Fitting a nanobody to the strands of ApaG

How can a binder grip a surface made largely of β-strands? This site on Pseudomonas aeruginosa ApaG mixes nonpolar side chains with hydroxyls, charges and glycines, and any polar group buried there needs a partner to replace the water it loses. All structures and outcomes here are computed, not measured.

Target sequence: MSDTQHQVNVRVDTRYLPEQSAPEQNRFAFAYTVTIENQGEVPAQLLSRHWIITDGDGRTQEVRGAGVVGEQPLIAPGAQHTYTSGTVLATRVGSMRGSYQMLGSDGIAFDAAIPVFRLAVPGALH

Starting nanobody: QVQLVESGGGVVQPGRSLRLSCAASGFSFFGILSGWYRQAPGKQRELVASIGLGDSIINYADSVKGRFTISRDNSKNTMYLQMNSLKPEDTAVYYCAKGEGLFFEDLAYWGQGTQVTVSS

Predicted starting complex, target first:
């Protein structure tokens, strides 16, 4: 039987923030807006986040922390939570991926995967 | 010394507006995550609005979207919450809060709070 109870979809939109960047100091700022949709059958609480951030030189960072922007939202079936945060890279391109540690109202913990997404200064390709 | 001093609270009728201010000293708001939380009697503290990275990163609680606006004036090192169309449900102690750095920090430090009461 597939786990239809615990289905959480994560999508991310990004944008480059030129006014918050300092390219001459190798600082490139990006916003990411995350939408977390509970497609399952039980309410699920977001407890913590895990990010893996890779820059254009292949250097990685891992970030773990409670909540998202100071919240641990309880997301009802069919509902969603949206927030915006950001990060700073030392390169004009990079990527992020990770997971949220979720707790269903049924007491079952599970991860919601964050599929890899790209951060890029417009026009910064290959 | 790090200080956050909230002001601008009060008692107002439903449908009216208030502007809250948070004056900071001992650190700069520029480049950090900061925001407003509120706590009503018997309820958990909840995020109202947050702002980060030079005003480019803004979040609002669903219950206040379209009515409240967060902003910062970095020249005065002051953060604001403009609260329009106030409802009795907005009654709470409002706290300004700050994180410790860029983006991935929890909001961990907040002031003493200012009371907002919306009643007829």
């Amino acid at each position: 039987m597939s786990d239809t109870q615990h289905q959480v979809n994560v999508r991310v939109d990004t944008r480059y923030l030129p006014e918050q960047s300092a390219p001459e100091q190798n600082r490139f700022a990006f916003a990411y807006t995350v939408t977390i949709e509970n497609q399952g059958e039980v309410p699920a609480q977001l407890l913590s986040r895990h990010w893996i951030i890779t820059d254009g030189d292949g250097r990685t960072q891992e970030v773990r922390g409670a909540g998202v922007v100071g919240e641990q939202p309880l997301i009802a079936p069919g509902a969603q939570h949206t927030y915006t945060s950001g990060t700073v890279l030392a390169t004009r391109v990079g990527s992020m991926r990770g997971s949220y540690q979720m707790l269903g109202s049924d007491g079952i913990a599970f991860d919601a995967a964050i599929p890899v997404f790209r951060l890029a200064v417009p026009g910064a390709l290959h | 010394q790090v200080q956050l001093v909230e002001s601008g609270g009060g008692v107002v009728q439903p449908g009216r507006s208030l502007r809250l201010s948070c004056a900071a000293s001992g650190f700069s708001f520029f480049g950090i995550l900061s925001g407003w939380y509120r706590q009503a009697p018997g309820k958990q503290r909840e995020l109202v609005a947050s702002i980060g990275l030079g005003d480019s990163i803004i979040n609002y609680a669903d219950s206040v979207k379209g009515r409240f606006t967060i902003s910062r004036d970095n020249s005065k090192n002051t953060m604001y919450l403009q609260m329009n169309s106030l409802k009795p449900e907005d009654t709470a102690v409002y706290y300004c809060a700050k994180g410790e750095g860029l983006f991935f920090e929890d909001l961990a430090y907040w002031g003493q709070g200012t009371q907002v009461t919306v009643s007829s």

Numbering runs sequentially along each chain, without an antibody scheme. Each candidate mutates the current lead, initially the starting nanobody, and is compared with it. Only improvements carry forward.

How do L53I and G54D in CDR2 alter the predicted interaction? The starting nanobody has no reliable pose, so the old contacts are unknown.

Prediction: The interaction is diminished. The pose remains uncertain, and neither mutation can be blamed alone.

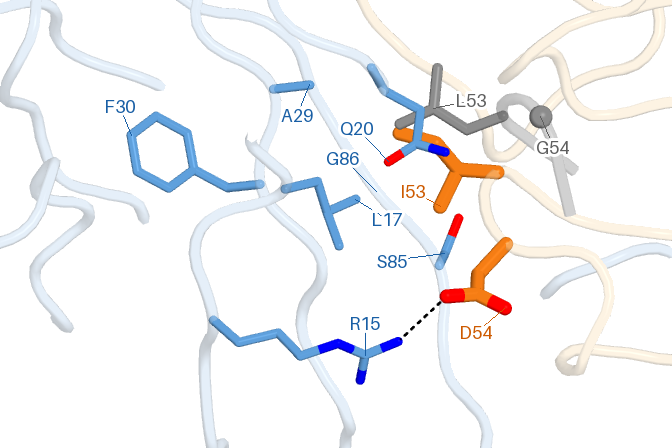
L53I and G54D near target Arg15, Leu17 and Gln20, with old side chains gray, new ones orange and target residues blue. Each close-up shows one of several predicted models, with close polar atoms joined by dashes; the text follows the consensus of the predictions, so the two can differ.

What is the verdict on E105W, at a CDR3 glutamate whose partners are unresolved?

Prediction: Neutral, with binding about the same. The tryptophan variant cannot be placed reliably either.

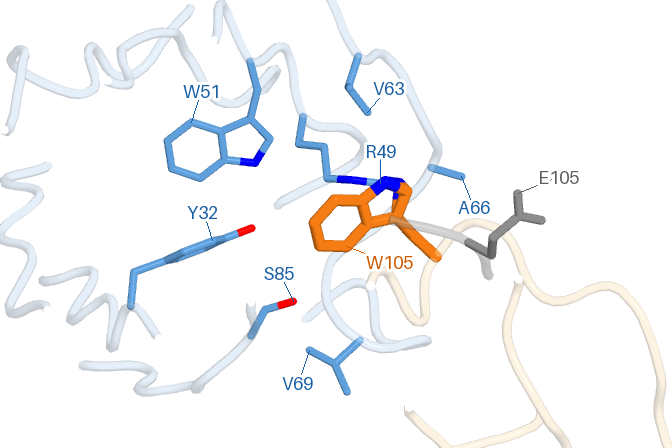
E105W near target Tyr32, Arg49 and Trp51.

What binding outcome is expected from N59T, at a CDR2 asparagine with no contacts yet assigned?

Prediction: Impaired binding. No dependable pose is available to explain why.

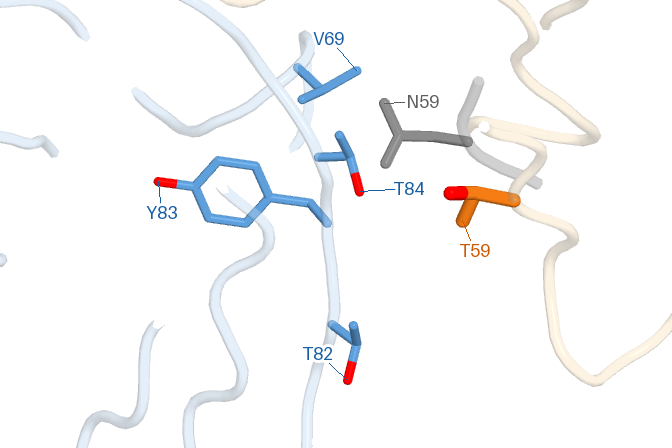
N59T near target Tyr83 and Thr84.

Does S56A, which removes a CDR2 hydroxyl whose surroundings are uncertain, reduce predicted binding?

Prediction: No, it increases it, and this candidate becomes the current lead. A clear pose emerges, with Ala56 against target Leu17 and its backbone hydrogen-bonded to target Arg15. A methyl may suit the leucine, though the backbone bond does not require alanine.

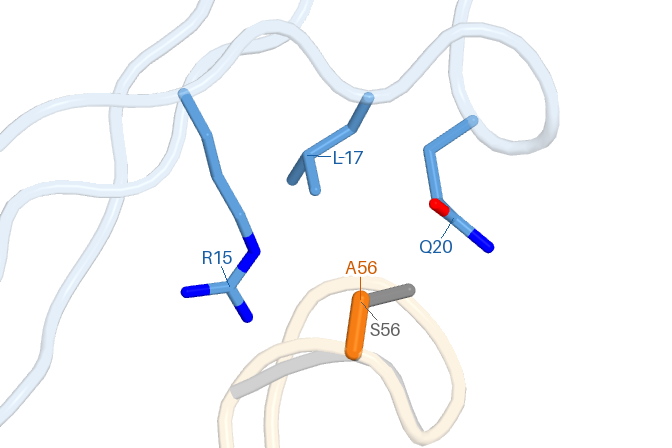
S56A near target Arg15, Leu17 and Gln20.

Binder Asn59 rests on target Thr84 and hydrogen-bonds to its backbone. How does N59F alter the modelled interaction?

Prediction: The interaction is greatly diminished, and the pose becomes uncertain. Phenylalanine is bulkier and has no side-chain group to make that bond, a likely reason for the loss.

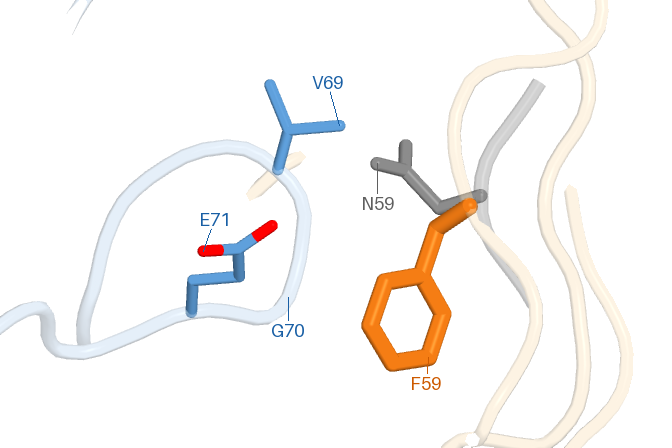
N59F near target Val69, Gly70 and Glu71, with the old binder laid onto the new pose.

Binder Ala56 contacts target Arg15 and Leu17. In CDR3, Glu105 grazes target Arg49, Leu107 grazes target Gly70, and Ala108 has no steady partner. What is the verdict on A56S, E105D, L107I and A108D together?

Prediction: Neutral, with binding essentially unchanged. Positions 56, 107 and 108 behave as before. Asp105 forms a salt bridge with target Arg49 and hydrogen bonds with target Val69, Gly70 and Ser85. However, binder Glu46 approaches target Glu71, and their repulsion may offset those gains.

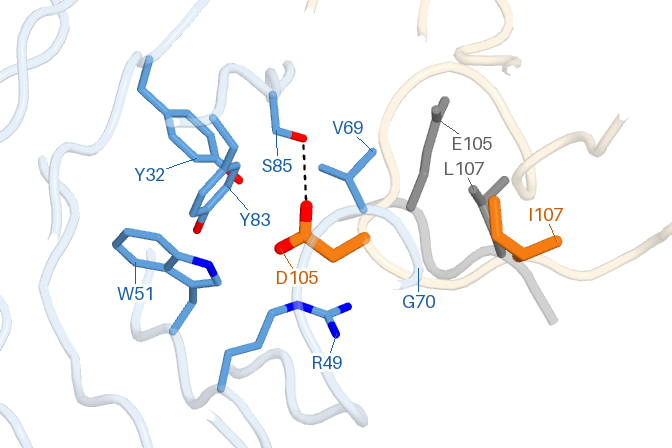
E105D and L107I near target Arg49, Val69, Gly70 and Ser85.

What binding outcome is expected from F104I, at a CDR3 ring with no lasting target contact?

Prediction: Impaired binding, and the pose is no longer dependable. The contacts do not explain this, though the ring might support the loop's shape.

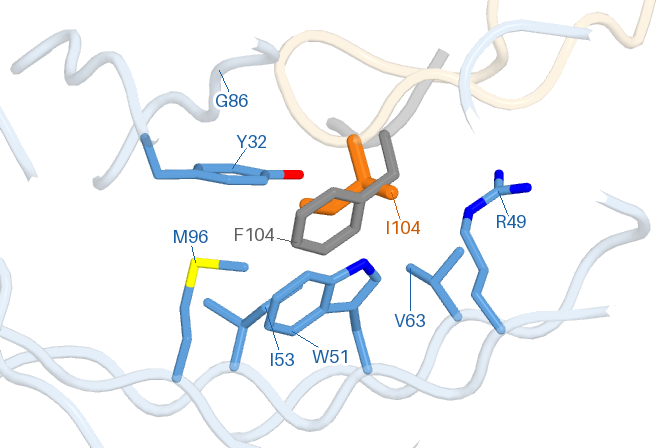
F104I near target Tyr32, Arg49 and Trp51.

Does G52S, at a CDR2 glycine without a steady target partner, reduce predicted binding?

Prediction: No, binding holds. Ser52 finds no partner either. Binder Ala56 gains contact with target Gln20, and binder Phe104 with target Gly86 and Thr87, to no net benefit.

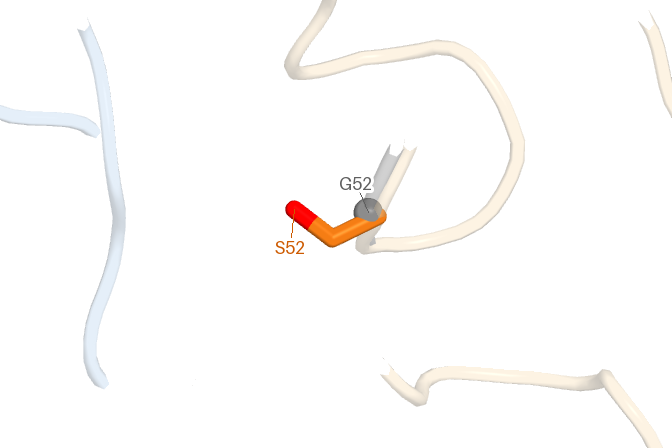
G52S in the binder.

Ile58 in CDR2 makes no consistent contact, and binder Leu107 only brushes target Gly70. How do I58T and L107I alter the modelled interaction?

Prediction: The interaction is enhanced, and both mutations join the current lead. Ile107 settles against target Gly70, while Thr58 skims target Thr84. Binder Ala56 and Asn59 also reach target Gln20 and Tyr83, respectively. Closer packing may explain the gain, but this candidate cannot separate the two mutations.

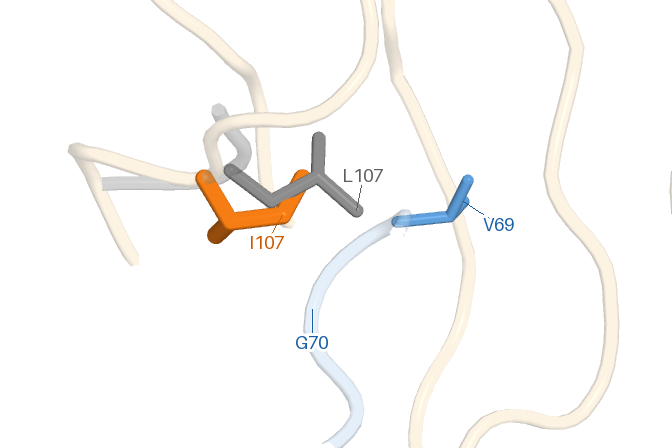
L107I near target Val69 and Gly70.

Binder Glu105 now forms a salt bridge with target Arg49 and hydrogen-bonds to target Tyr32, Trp51, Tyr83 and the Val69 backbone. What is the verdict on E105F?

Prediction: Unfavourable, with weaker binding. Phe105 lies against target Arg49 and Val63 and makes a backbone hydrogen bond to the arginine, probably poor compensation for the lost polar network. The earlier tryptophan may have been tolerated because there was no settled interface to disrupt.

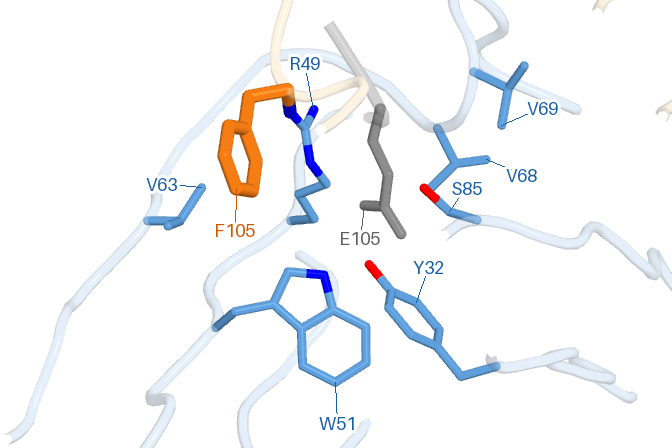
E105F near target Tyr32, Arg49, Trp51 and Val63.

Binder Thr58 lightly touches target Thr84. What binding outcome is expected from the reversal T58I?

Prediction: Unchanged binding, so Thr58 stays. Isoleucine touches the same residue just as lightly. This points to Ile107 as the source of the earlier gain, although it brought no net benefit among a different set of mutations.

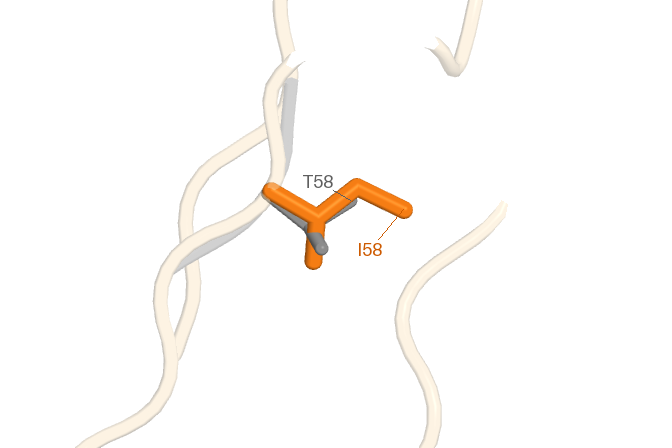
T58I in the binder.

In CDR3, Glu105 holds its network around target Arg49, Leu102 grazes target Gly86, and Gly101 and Ala108 lack steady contacts. Do G101S, L102G, E105D and A108D reduce predicted binding?

Prediction: No, binding holds. Of the new residues, only Asp105 engages the target, keeping the salt bridge and hydrogen-bonding to target Ser85. The bonds to the target's aromatic residues disappear, suggesting that the charge matters more.

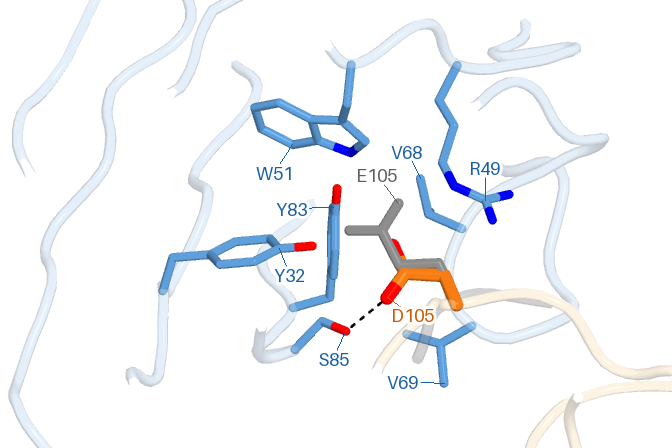
E105D near target Arg49, Val69 and Ser85.

In CDR1, Leu33 leans on target Val69 while Ser28 has no regular partner. Binder Gly52 has none either, and Glu105 retains its network. How do S28T, L33V, G52A and E105D alter the modelled interaction?

Prediction: The interaction is enhanced, and all four enter the current lead. Thr28, Val33 and Ala52 make no steady contact, and Asp105 keeps only the salt bridge to target Arg49. These sparser contacts do not explain the improvement.

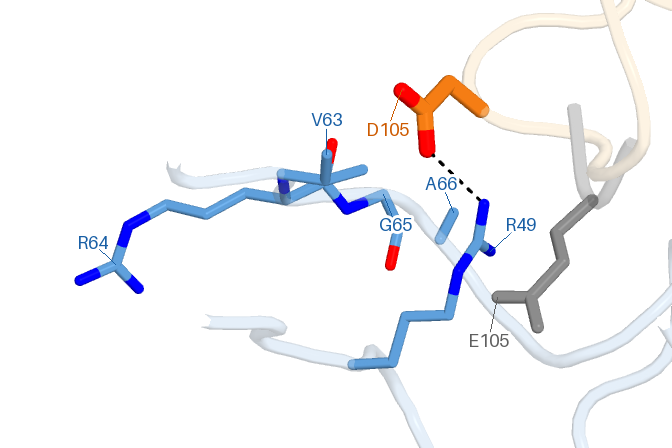
E105D near target Arg49 and Val63, with the old binder laid onto the new pose.

Binder Asn59 still hydrogen-bonds to the backbone of target Thr84. What is the verdict on N59Y?

Prediction: Strongly unfavourable, with much weaker binding and no trustworthy pose. Threonine, phenylalanine and tyrosine all fall short here, so this strand seems to need both the size and the bonding geometry of asparagine.

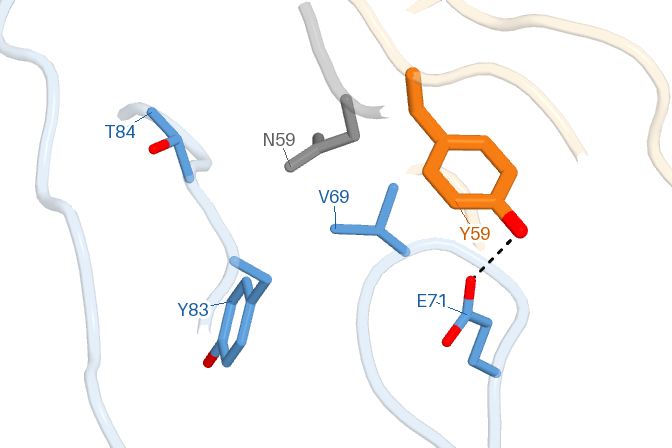
N59Y near target Tyr83 and Thr84.

Ile57 in CDR2 nestles among target Leu17, Ala31, Thr84 and Ser85. What binding outcome is expected from I57S?

Prediction: Severely impaired binding, with the pose unresolved. Small, polar serine probably leaves uncovered the surface that isoleucine buries.

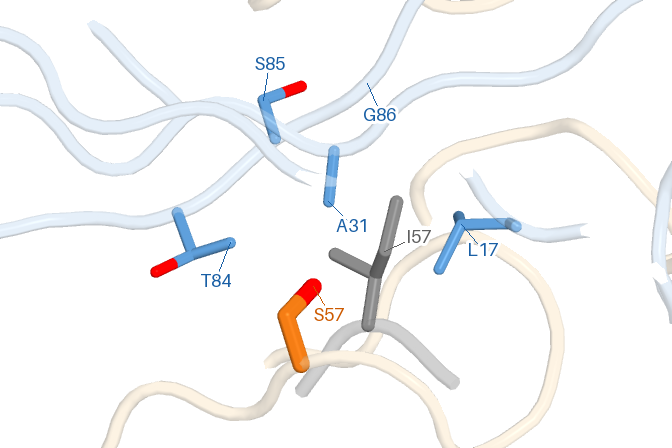
I57S near target Leu17, Ala31, Thr84 and Ser85.

Do G31N and G101S, at CDR1 and CDR3 glycines without lasting contacts, reduce predicted binding?

Prediction: No, binding holds. Neither new side chain engages the target consistently, and the contacts gained elsewhere bring no evident advantage.

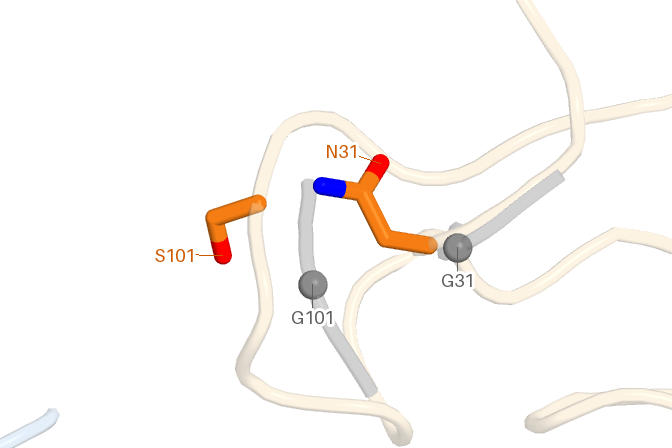
G31N and G101S in the binder.

Binder Phe30 in CDR1 has no stable target contact. How does F30S alter the modelled interaction?

Prediction: The interaction is enhanced, and Ser30 joins the current lead. The serine has no target partner either. Binder Asn59 regains contact with target Tyr83, but it does so in the preceding neutral candidate too, so the cause is unclear.

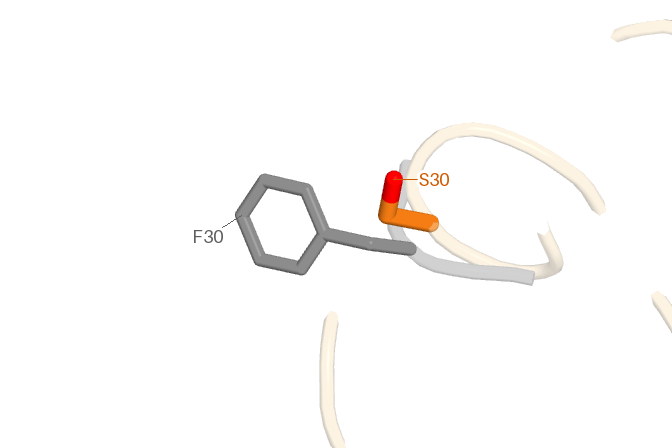
F30S in the binder.

Binder Ile57 sits against target Ala31, Thr84 and Ser85. What is the verdict on I57Y?

Prediction: Strongly unfavourable, with far weaker binding and no settled pose. Tyrosine is probably too large for a space that serine cannot fill.

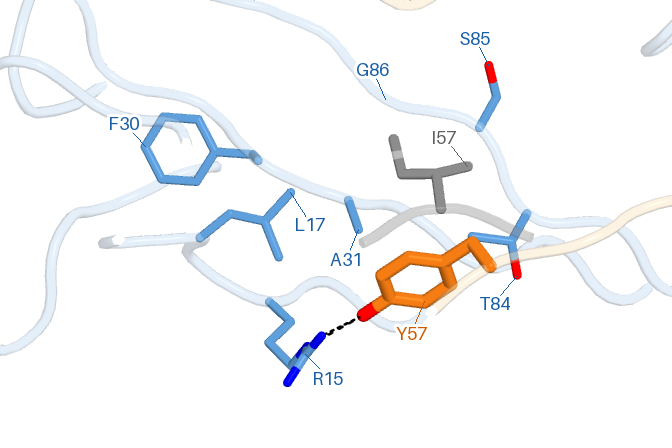
I57Y near target Ala31, Thr84 and Ser85.

Binder Thr28 and Val33 lack steady partners, Ala56 meets target Arg15, Leu17 and Gln20, and binder Asp105 pairs with target Arg49. What binding outcome is expected from T28S, V33L, A56S and D105E?

Prediction: Essentially unchanged binding, so the current lead stays. Leu33 returns to target Val69, Ser56 hydrogen-bonds to target Gln20, and Glu105 rebuilds its network. Binder residues 102 to 104 lose some of their former packing, which may cancel these gains.

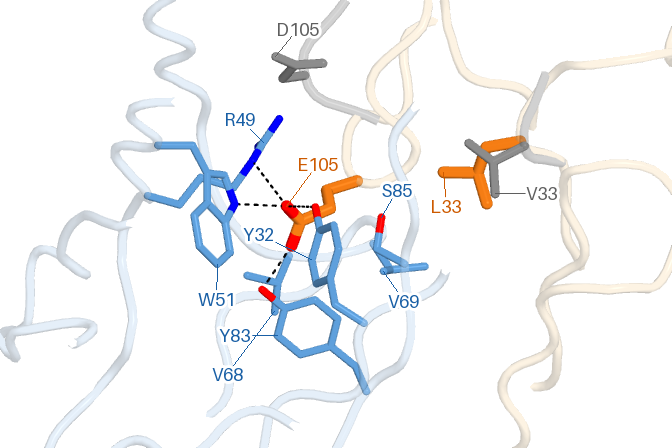
D105E and V33L near target Arg49, Val69 and Tyr83, with the old binder laid onto the new pose.

The best design overall is the F30S candidate, carrying S28T, F30S, L33V, G52A, S56A, I58T, E105D and L107I. Its interface is confidently modelled, and it is predicted to bind far better than the start.

Final sequence: QVQLVESGGGVVQPGRSLRLSCAASGFTFSGIVSGWYRQAPGKQRELVASIALGDAITNYADSVKGRFTISRDNSKNTMYLQMNSLKPEDTAVYYCAKGEGLFFDDIAYWGQGTQVTVSS

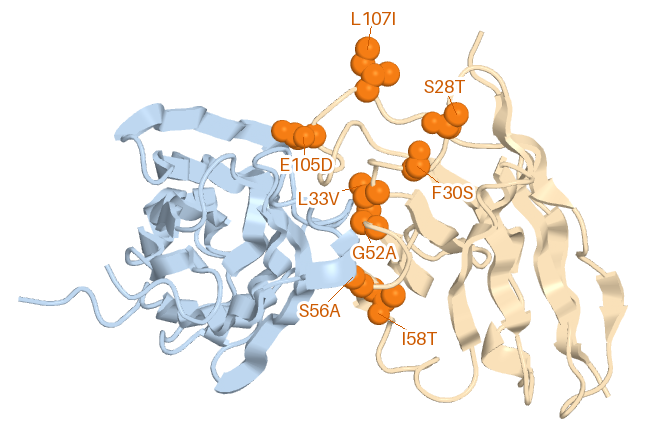
The final complex, with the target pale blue, the binder pale orange and side chains that differ from the start as orange spheres.

What does ApaG want from a binder? In CDR2, the predictions favor a medium-sized, branched hydrocarbon at 57, where isoleucine covers target Ala31, Thr84 and Ser85, and asparagine at 59 to bond with the target Thr84 backbone. Position 56 suits a small residue beside target Leu17. Alanine helps on its own, while serine is tolerated in combinations.

In CDR3, they favor an acid at 105 facing target Arg49, whether aspartate or glutamate, along with phenylalanine at 104 and probably isoleucine at 107. In the final model, binder Phe104 covers target Val69 and Gly70, binder Phe103 meets target Tyr32, Arg49 and Val63, and binder Leu102 rests on target Gly86 and Thr87. Framework Tyr37 and Leu47, never mutated, hold the target loop from Val69 to Glu71. Away from the contacts, serine is preferred to phenylalanine at binder position 30.

The predictions argue most strongly against aromatic rings at 57 or 59 and serine at 57, and also against giving up an established salt bridge at 105.